# Tuning a nanobody against a DUF2508 family protein

The target was a DUF2508 family protein from Bacillales.

Target sequence: MFGMALKKKEAEEIIYLLKKEMDDVYEDLHDRSVEGCVKRAIEEKYSLLFSVYRRMVPATESLKYDLAIKEKRNVKKS

Starting nanobody (VHH), numbered sequentially along the chain: QLQLVESGGGLVQPGGSLRLSCAASGFTFSSYFMAWVRQPHGKGLEYIATILLSNDSKYYSDSVKGRFTISRDNAKNTLYLQMNSLKPEDTAMYYCARLRVGRGRGSFYKGQGTQVTVSS

All structures, and all gains or losses in binding, were computed rather than measured.

## Variant 1: positions 50 and 53

Two substitutions were made in the nanobody's CDR2: T to V at position 50 and L to Q at position 53. The starting design could not be placed reliably on the target, so neither old residue had assignable contacts.

The variant was far superior by the score and became the current lead. V50 nestled against target residues C37, V38 and A41, while Q53 found no lasting partner. Valine has a methyl where threonine has a hydroxyl, which probably suited this nonpolar helical patch, although the substitutions were not tested separately.

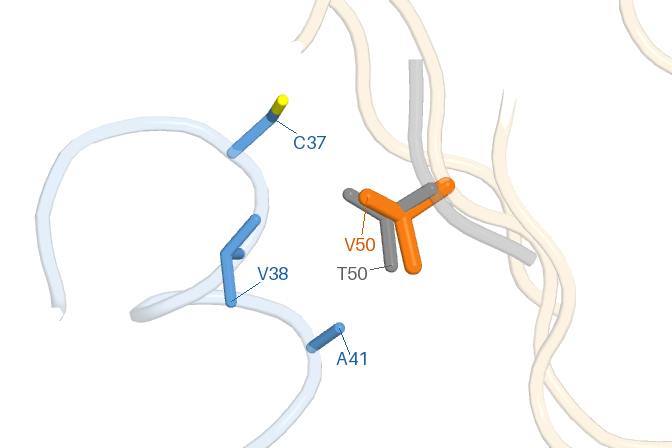
T to V at position 50 beside target C37, V38 and A41, with the old side chain gray, the new one orange and target residues blue. Here and below, any dashes link polar atoms that lie close in one sampled model; a bond that most other predictions lack is treated as absent in the text.

## Variant 2: positions 52 and 102

L to K at position 52 in CDR2 was paired with G to A at position 102 in CDR3. L52 had rested against target A41 and E44, and the G102 backbone had hydrogen-bonded to target D28.

Predicted binding was far weaker, and no dependable binding arrangement emerged. Lysine may have been too polar beside A41, or alanine may have restricted the loop, but there were no contacts to support either idea.

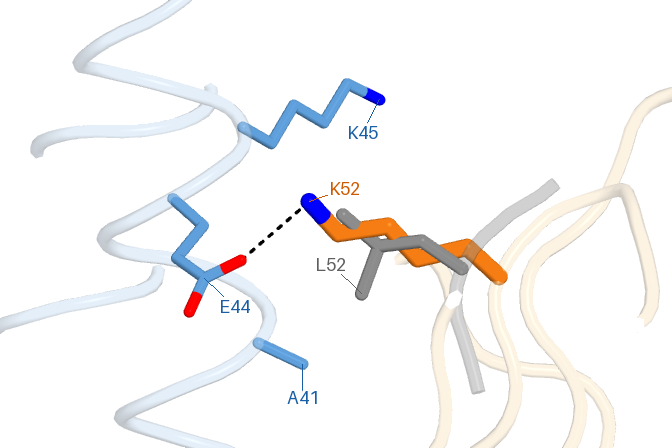
L to K at position 52, with target A41, E44 and K45.

## Variant 3: positions 57 and 102

This variant combined S to Y at position 57 in CDR2 with G to H at position 102. S57 had hydrogen-bonded to target E44, and the G102 backbone to target D28.

It was inferior to the current lead by the score. H102 kept the backbone bond and touched target D24, but Y57 merely leaned on E44. The nanobody's Y59 also lost its hydrogen bond to E44, and its V101 stopped packing against target K45. Added bulk may have disturbed the polar contacts around E44.

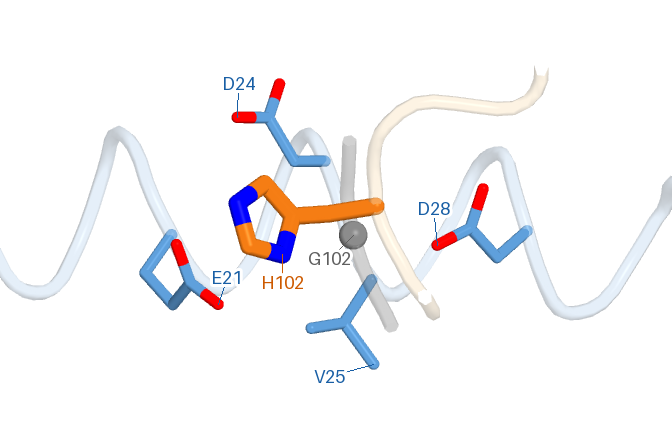
G to H at position 102, with target E21, D24, V25 and D28.

## Variant 4: positions 31 and 108

The substitutions were S to T at position 31 in CDR1 and F to D at position 108 in the framework. Neither old residue had touched the target consistently.

Predicted binding was stronger, and both substitutions were carried forward in the current lead. T31 and D108 also lacked persistent target partners, so the contacts did not explain the gain.

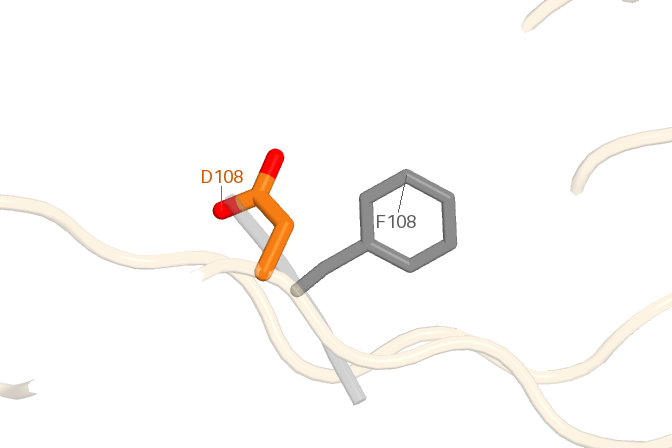
F to D at position 108, with no target residue near enough to be drawn.

## Variant 5: positions 59 and 101

Y to W at position 59 in CDR2 came with V to D at position 101 in CDR3. Y59 had lain across target C37, R40, A41 and E44, hydrogen-bonding to E44. V101 had touched target V25, I42 and K45, with a backbone hydrogen bond to K45.

By the score, this pair was inferior. W59 reproduced the tyrosine's contacts, whereas D101 kept only the backbone bond. Nanobody R103 reached target E21, but the backbone bonds from Y60 to target R40 and from G102 to target D28 disappeared. Placing a carboxylate near nonpolar V25 and I42 was a plausible cost, though tryptophan may have contributed.

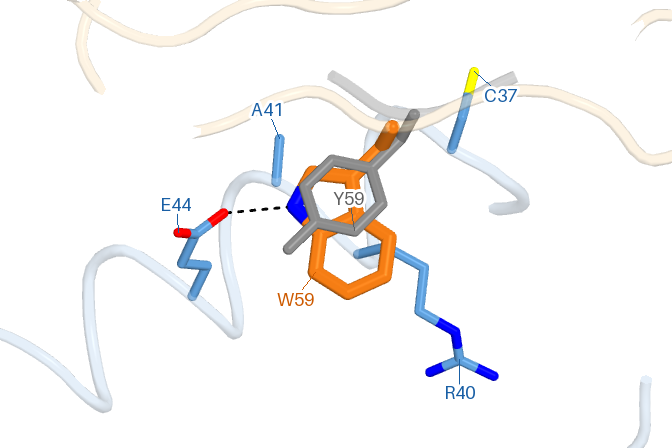
Y to W at position 59, with target C37, R40, A41 and E44.

## Variant 6: position 57

A single substitution, S to H at position 57, replaced the serine that had hydrogen-bonded to target E44.

Predicted binding weakened. H57 only grazed E44, and nanobody Y59 lost its own hydrogen bond to that glutamate. The imidazole ring probably could not reproduce the geometry of serine's small hydroxyl.

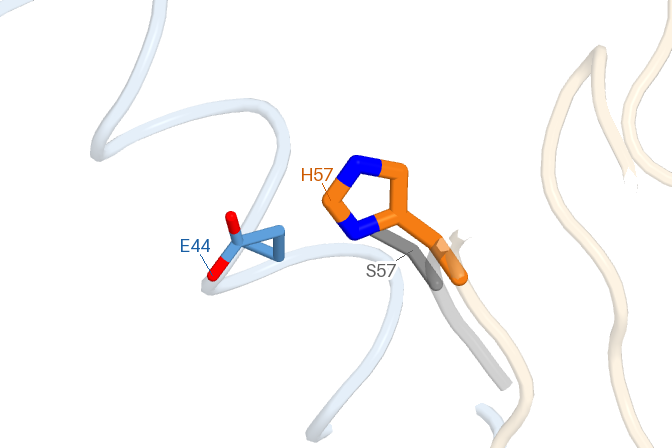
S to H at position 57, with target E44.

## Variant 7: positions 50 and 108

V to T at position 50 restored the starting residue, alongside D to S at position 108. V50 had covered target C37, V38 and A41, while D108 had no regular partner.

The result was far inferior by the score. T50 still met C37 and A41 but no longer V38, and S108 made no sustained contact. Poorer coverage of the nonpolar patch was a likely factor, though an indirect effect from position 108 remained possible.

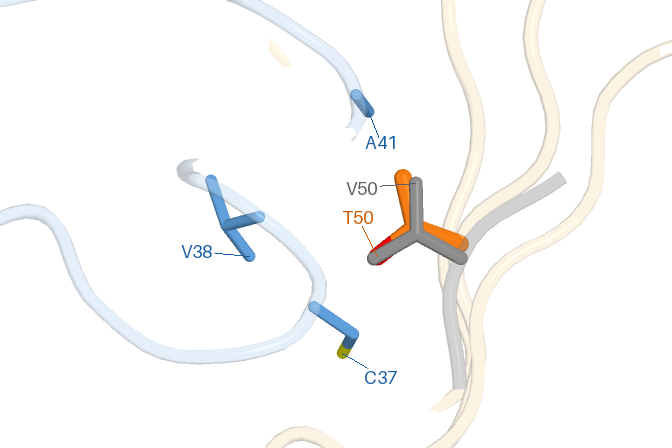
V to T at position 50, with target C37, V38 and A41.

## Variant 8: position 100

In CDR3, R to H at position 100 replaced an arginine that had formed a salt bridge with target D28.

Predicted binding was stronger, making this variant the current lead. H100 only brushed D28, and nanobody V101 lost its packing against target K45. However, new backbone hydrogen bonds joined nanobody R103 to target E21 and G104 to target D24. The shorter side chain may have let the loop settle along this acidic stretch, outweighing the salt bridge. Charge pairs on a protein surface often contribute little, because water competes for both partners.

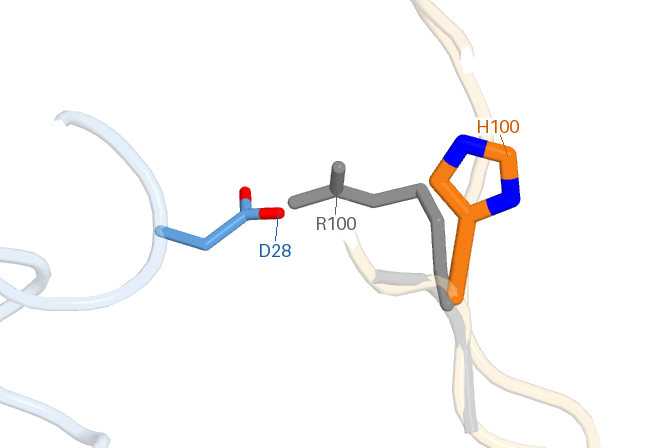
R to H at position 100, with target D28.

## Variant 9: positions 33 and 59

F to W at position 33 in CDR1 accompanied Y to D at position 59. F33 had touched target A41 and K45. Y59 had spanned target C37, R40, A41 and E44, hydrogen-bonding to the last.

This variant was far inferior by the score. W33 added target I42, while D59 kept C37 and formed a salt bridge with R40 but sat near the similarly charged E44. Nanobody L99 gained target V38, yet V50 and L52 both lost A41, and L52 also lost E44. Charge repulsion and removal of the tyrosine ring may have loosened CDR2, although the larger W33 could also have displaced it.

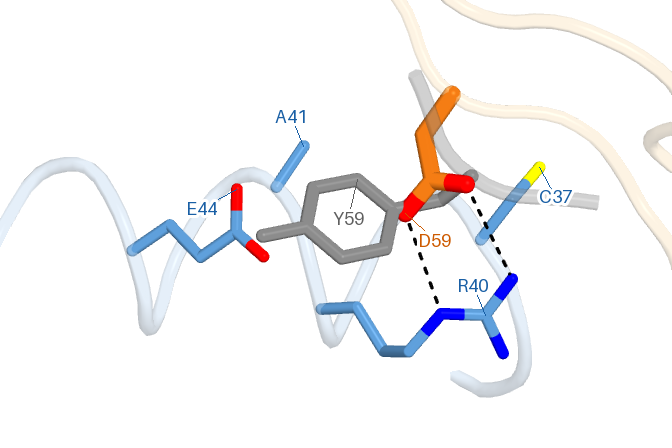
Y to D at position 59, with target C37, R40, A41 and E44.

## Variant 10: positions 50 and 108

Here V to T at position 50 was combined with D to N at position 108. The valine had contacted target C37, V38 and A41, and the aspartate had no stable contact.

Binding was predicted to be weaker. T50 touched C37 and V38 and hydrogen-bonded to the C37 backbone, but lost A41. N108 remained unengaged, and nanobody V101 regained packing against target K45. The new hydrogen bond apparently did not make up for reduced nonpolar contact, with the role of position 108 unresolved.

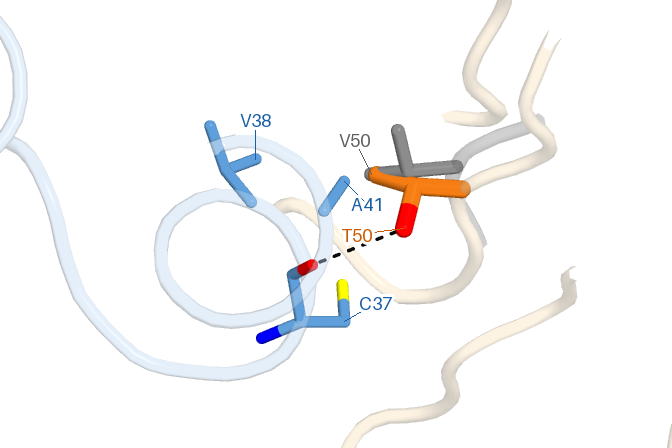
V to T at position 50, beside target C37, V38 and A41.

## Variant 11: positions 33 and 101

F to W at position 33 was tested with V to G at position 101. F33 had lain against target A41 and K45, while V101 had touched target I42 and bonded to K45 through its backbone.

Predicted binding was much weaker. W33 added I42, but G101 hardly reached K45. Nanobody L52 lost A41, and the backbone bonds from G102 to target D28 and R103 to target E21 vanished. Glycine may have removed a nonpolar anchor and made the loop too flexible, though tryptophan could have shared the blame.

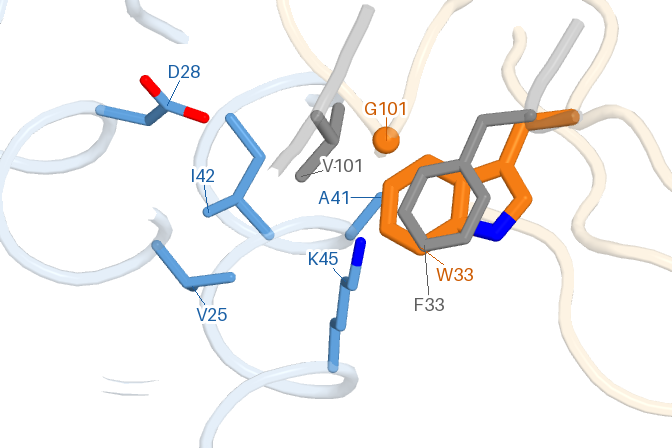
F to W at position 33 and V to G at position 101, with target V25, D28, A41, I42 and K45.

## Variant 12: positions 50 and 52

Both substitutions enlarged CDR2 side chains: V to L at position 50 and L to Y at position 52. V50 had sat against target C37, V38 and A41, and L52 against A41 and E44.

By the score, the variant was far inferior. L50 lost C37, while Y52 contacted target A41 and K45 and hydrogen-bonded to their backbones. Nanobody V101 gained packing against K45, but F33 lost target A41, Y59 lost target C37, and S57 lost its bond to E44. The larger residues probably crowded their neighbors out of place.

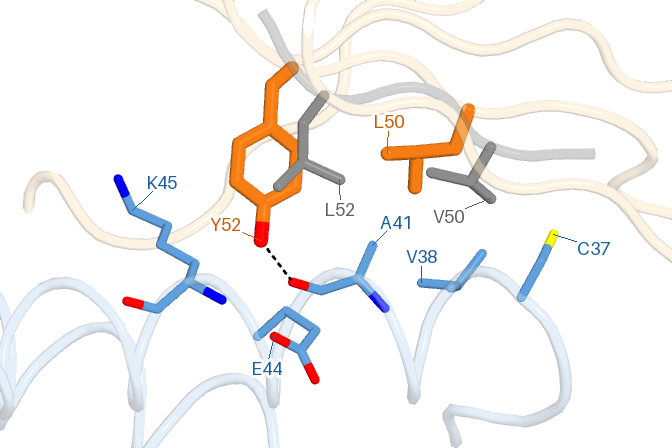
L to Y at position 52 and V to L at position 50, with target C37, V38, A41, E44 and K45.

## Variant 13: position 59

Y to V at position 59 replaced the tyrosine that had covered target C37, R40, A41 and E44 and hydrogen-bonded to E44.

Predicted binding was weaker than for the current lead. V59 retained C37, R40 and A41 but lost E44 entirely. Nanobody L99 gained target V38 and R105 gained target D31 and V34, while V101, R103 and G104 lost their backbone bonds to the target. This isolated substitution suggested that tyrosine's reach and hydroxyl helped position the wider interface.

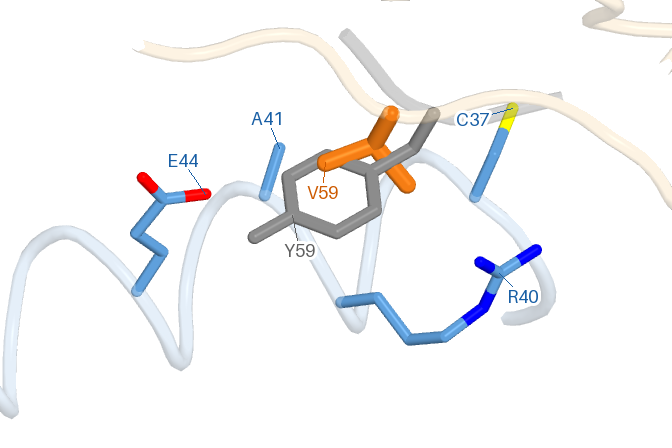
Y to V at position 59, with target C37, R40, A41 and E44.

## Variant 14: positions 52 and 57

L to I at position 52 was paired with S to T at position 57. L52 had touched target A41 and E44, and S57 had hydrogen-bonded to E44.

The pair proved inferior by the score. I52 had no lasting contact, and T57 only skimmed E44. Nanobody V101 gained packing against target K45, but R103 brought its positive charge near that lysine. Both new side chains branch next to the backbone, which may have spoiled the fit despite their similar chemistry to the originals.

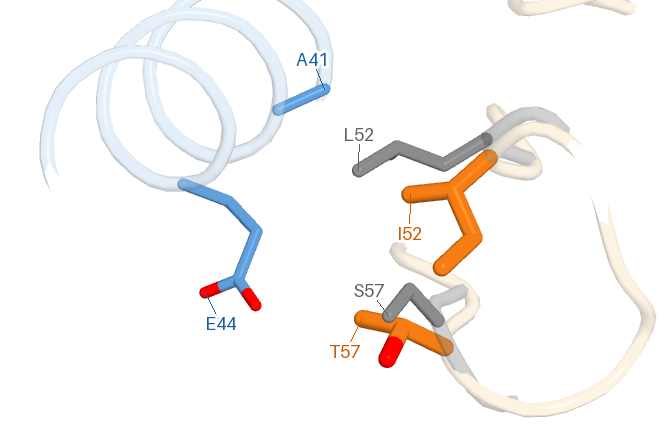
L to I at position 52 and S to T at position 57, with target A41 and E44.

## Variant 15: position 57

S to H at position 57 was now made in a lead carrying H100. The serine had still been hydrogen-bonded to target E44.

Predicted binding was weaker in this background too. H57 rested against E44 without a hydrogen bond. Because nanobody Y59 kept its bond this time, losing the serine's interaction seemed sufficient to carry a cost.

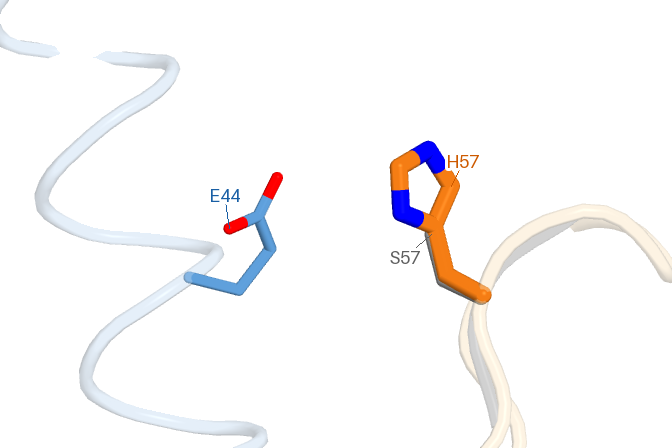
S to H at position 57, beside target E44.

## Variant 16: positions 50 and 104

V to T at position 50 came with G to R at framework position 104. V50 had contacted target C37, V38 and A41, and the G104 backbone had hydrogen-bonded to target D24.

The combination was far inferior by the score. T50 bonded to the C37 backbone but lost A41, and R104 found no steady partner. Nanobody R103 lost its bond to target E21 and approached the positively charged target K20. Besides the poorer fit at position 50, arginine may have prevented a backbone shape that glycine allowed.

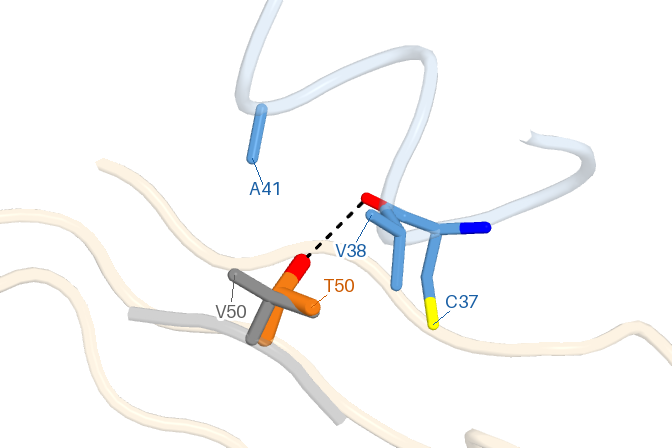
V to T at position 50, near target C37, V38 and A41.

## Variant 17: positions 52 and 59

This variant carried L to H at position 52 and Y to R at position 59. L52 had met target A41 and E44, while Y59 had covered target C37, R40, A41 and E44 with a hydrogen bond to E44.

Predicted binding was far weaker. R59 kept C37, R40 and A41 and formed a salt bridge with E44, but H52 made only glancing contact with target K45. Nanobody V101 traded its backbone bond to K45 for packing. Loss of the leucine's contacts was a plausible cause, though arginine may also have been a poor replacement for an aromatic ring.

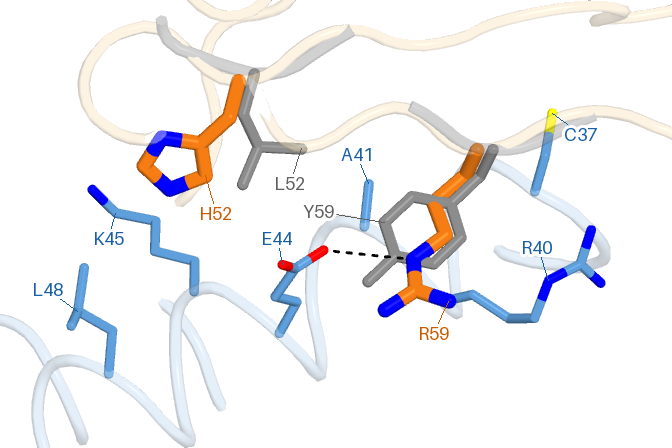
Y to R at position 59 and L to H at position 52, with target C37, R40, A41, E44, K45 and L48.

## Variant 18: position 57

S to K at position 57 put a positive side chain where serine had hydrogen-bonded to target E44.

The variant was inferior by the score, even though K57 lay against E44 and formed a salt bridge with it. Immobilizing a flexible lysine and stripping away its water may have cost more than the charge pair returned.

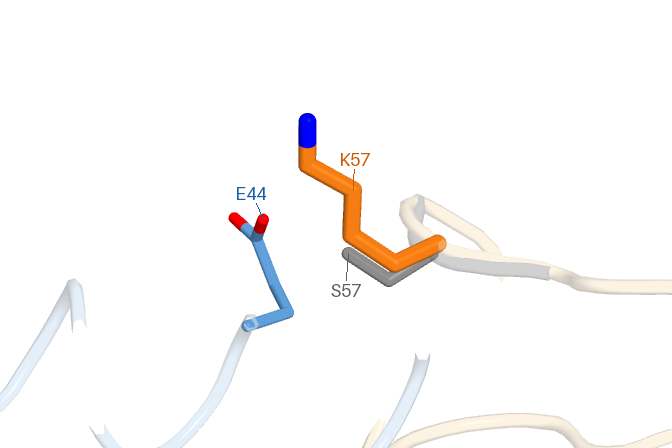
S to K at position 57, with target E44.

## The best design and what the predictions favored

Variant 8 was the best overall, far superior to the start by the score, with a moderately confident predicted interface. It carried S to T at position 31, T to V at position 50, L to Q at position 53, R to H at position 100 and F to D at position 108.

Final sequence: QLQLVESGGGLVQPGGSLRLSCAASGFTFSTYFMAWVRQPHGKGLEYIAVILQSNDSKYYSDSVKGRFTISRDNAKNTLYLQMNSLKPEDTAMYYCARLHVGRGRGSDYKGQGTQVTVSS

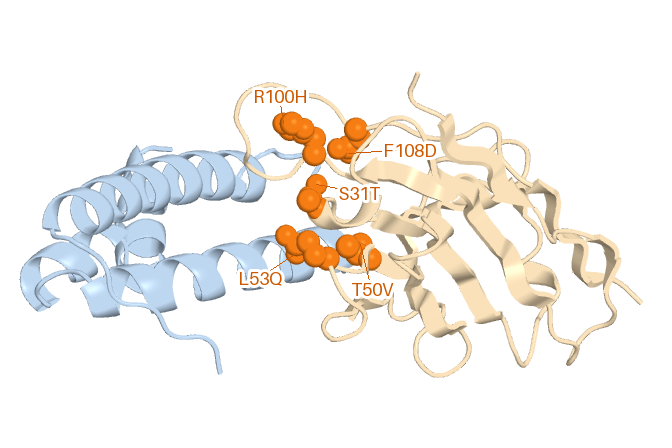
The final complex, with the target pale blue, the nanobody pale orange and side chains that differ from the start as orange spheres.

The predictions favored a snug nonpolar surface against the target helix bearing C37, V38 and A41. Nanobody V50 and L52 supplied it, flanked by F33 and Y47. Around target E44, they favored a small hydrogen-bonding serine at nanobody position 57 and a tyrosine at 59, which combined broad contact with a hydroxyl. The neighboring Y60 backbone held target R40.

Along the target's acidic stretch, the favored interactions were backbone hydrogen bonds, from nanobody G102, R103 and G104 to target D28, E21 and D24, respectively. Histidine was preferred to arginine at position 100, and nonpolar V101 linked the loop to target I42 and K45. Nanobody positions 31, 53 and 108 made no steady contacts, so their individual roles remained unclear.

The predictions disfavored variants with polar or bulkier residues at positions 50 and 52, larger residues at 57, tryptophan at 33, or replacements for Y59, V101, G102 and G104, although much of that evidence came from paired substitutions. They also argued against adding a salt bridge or hydrogen bond at the expense of the close fit around target A41 and E44.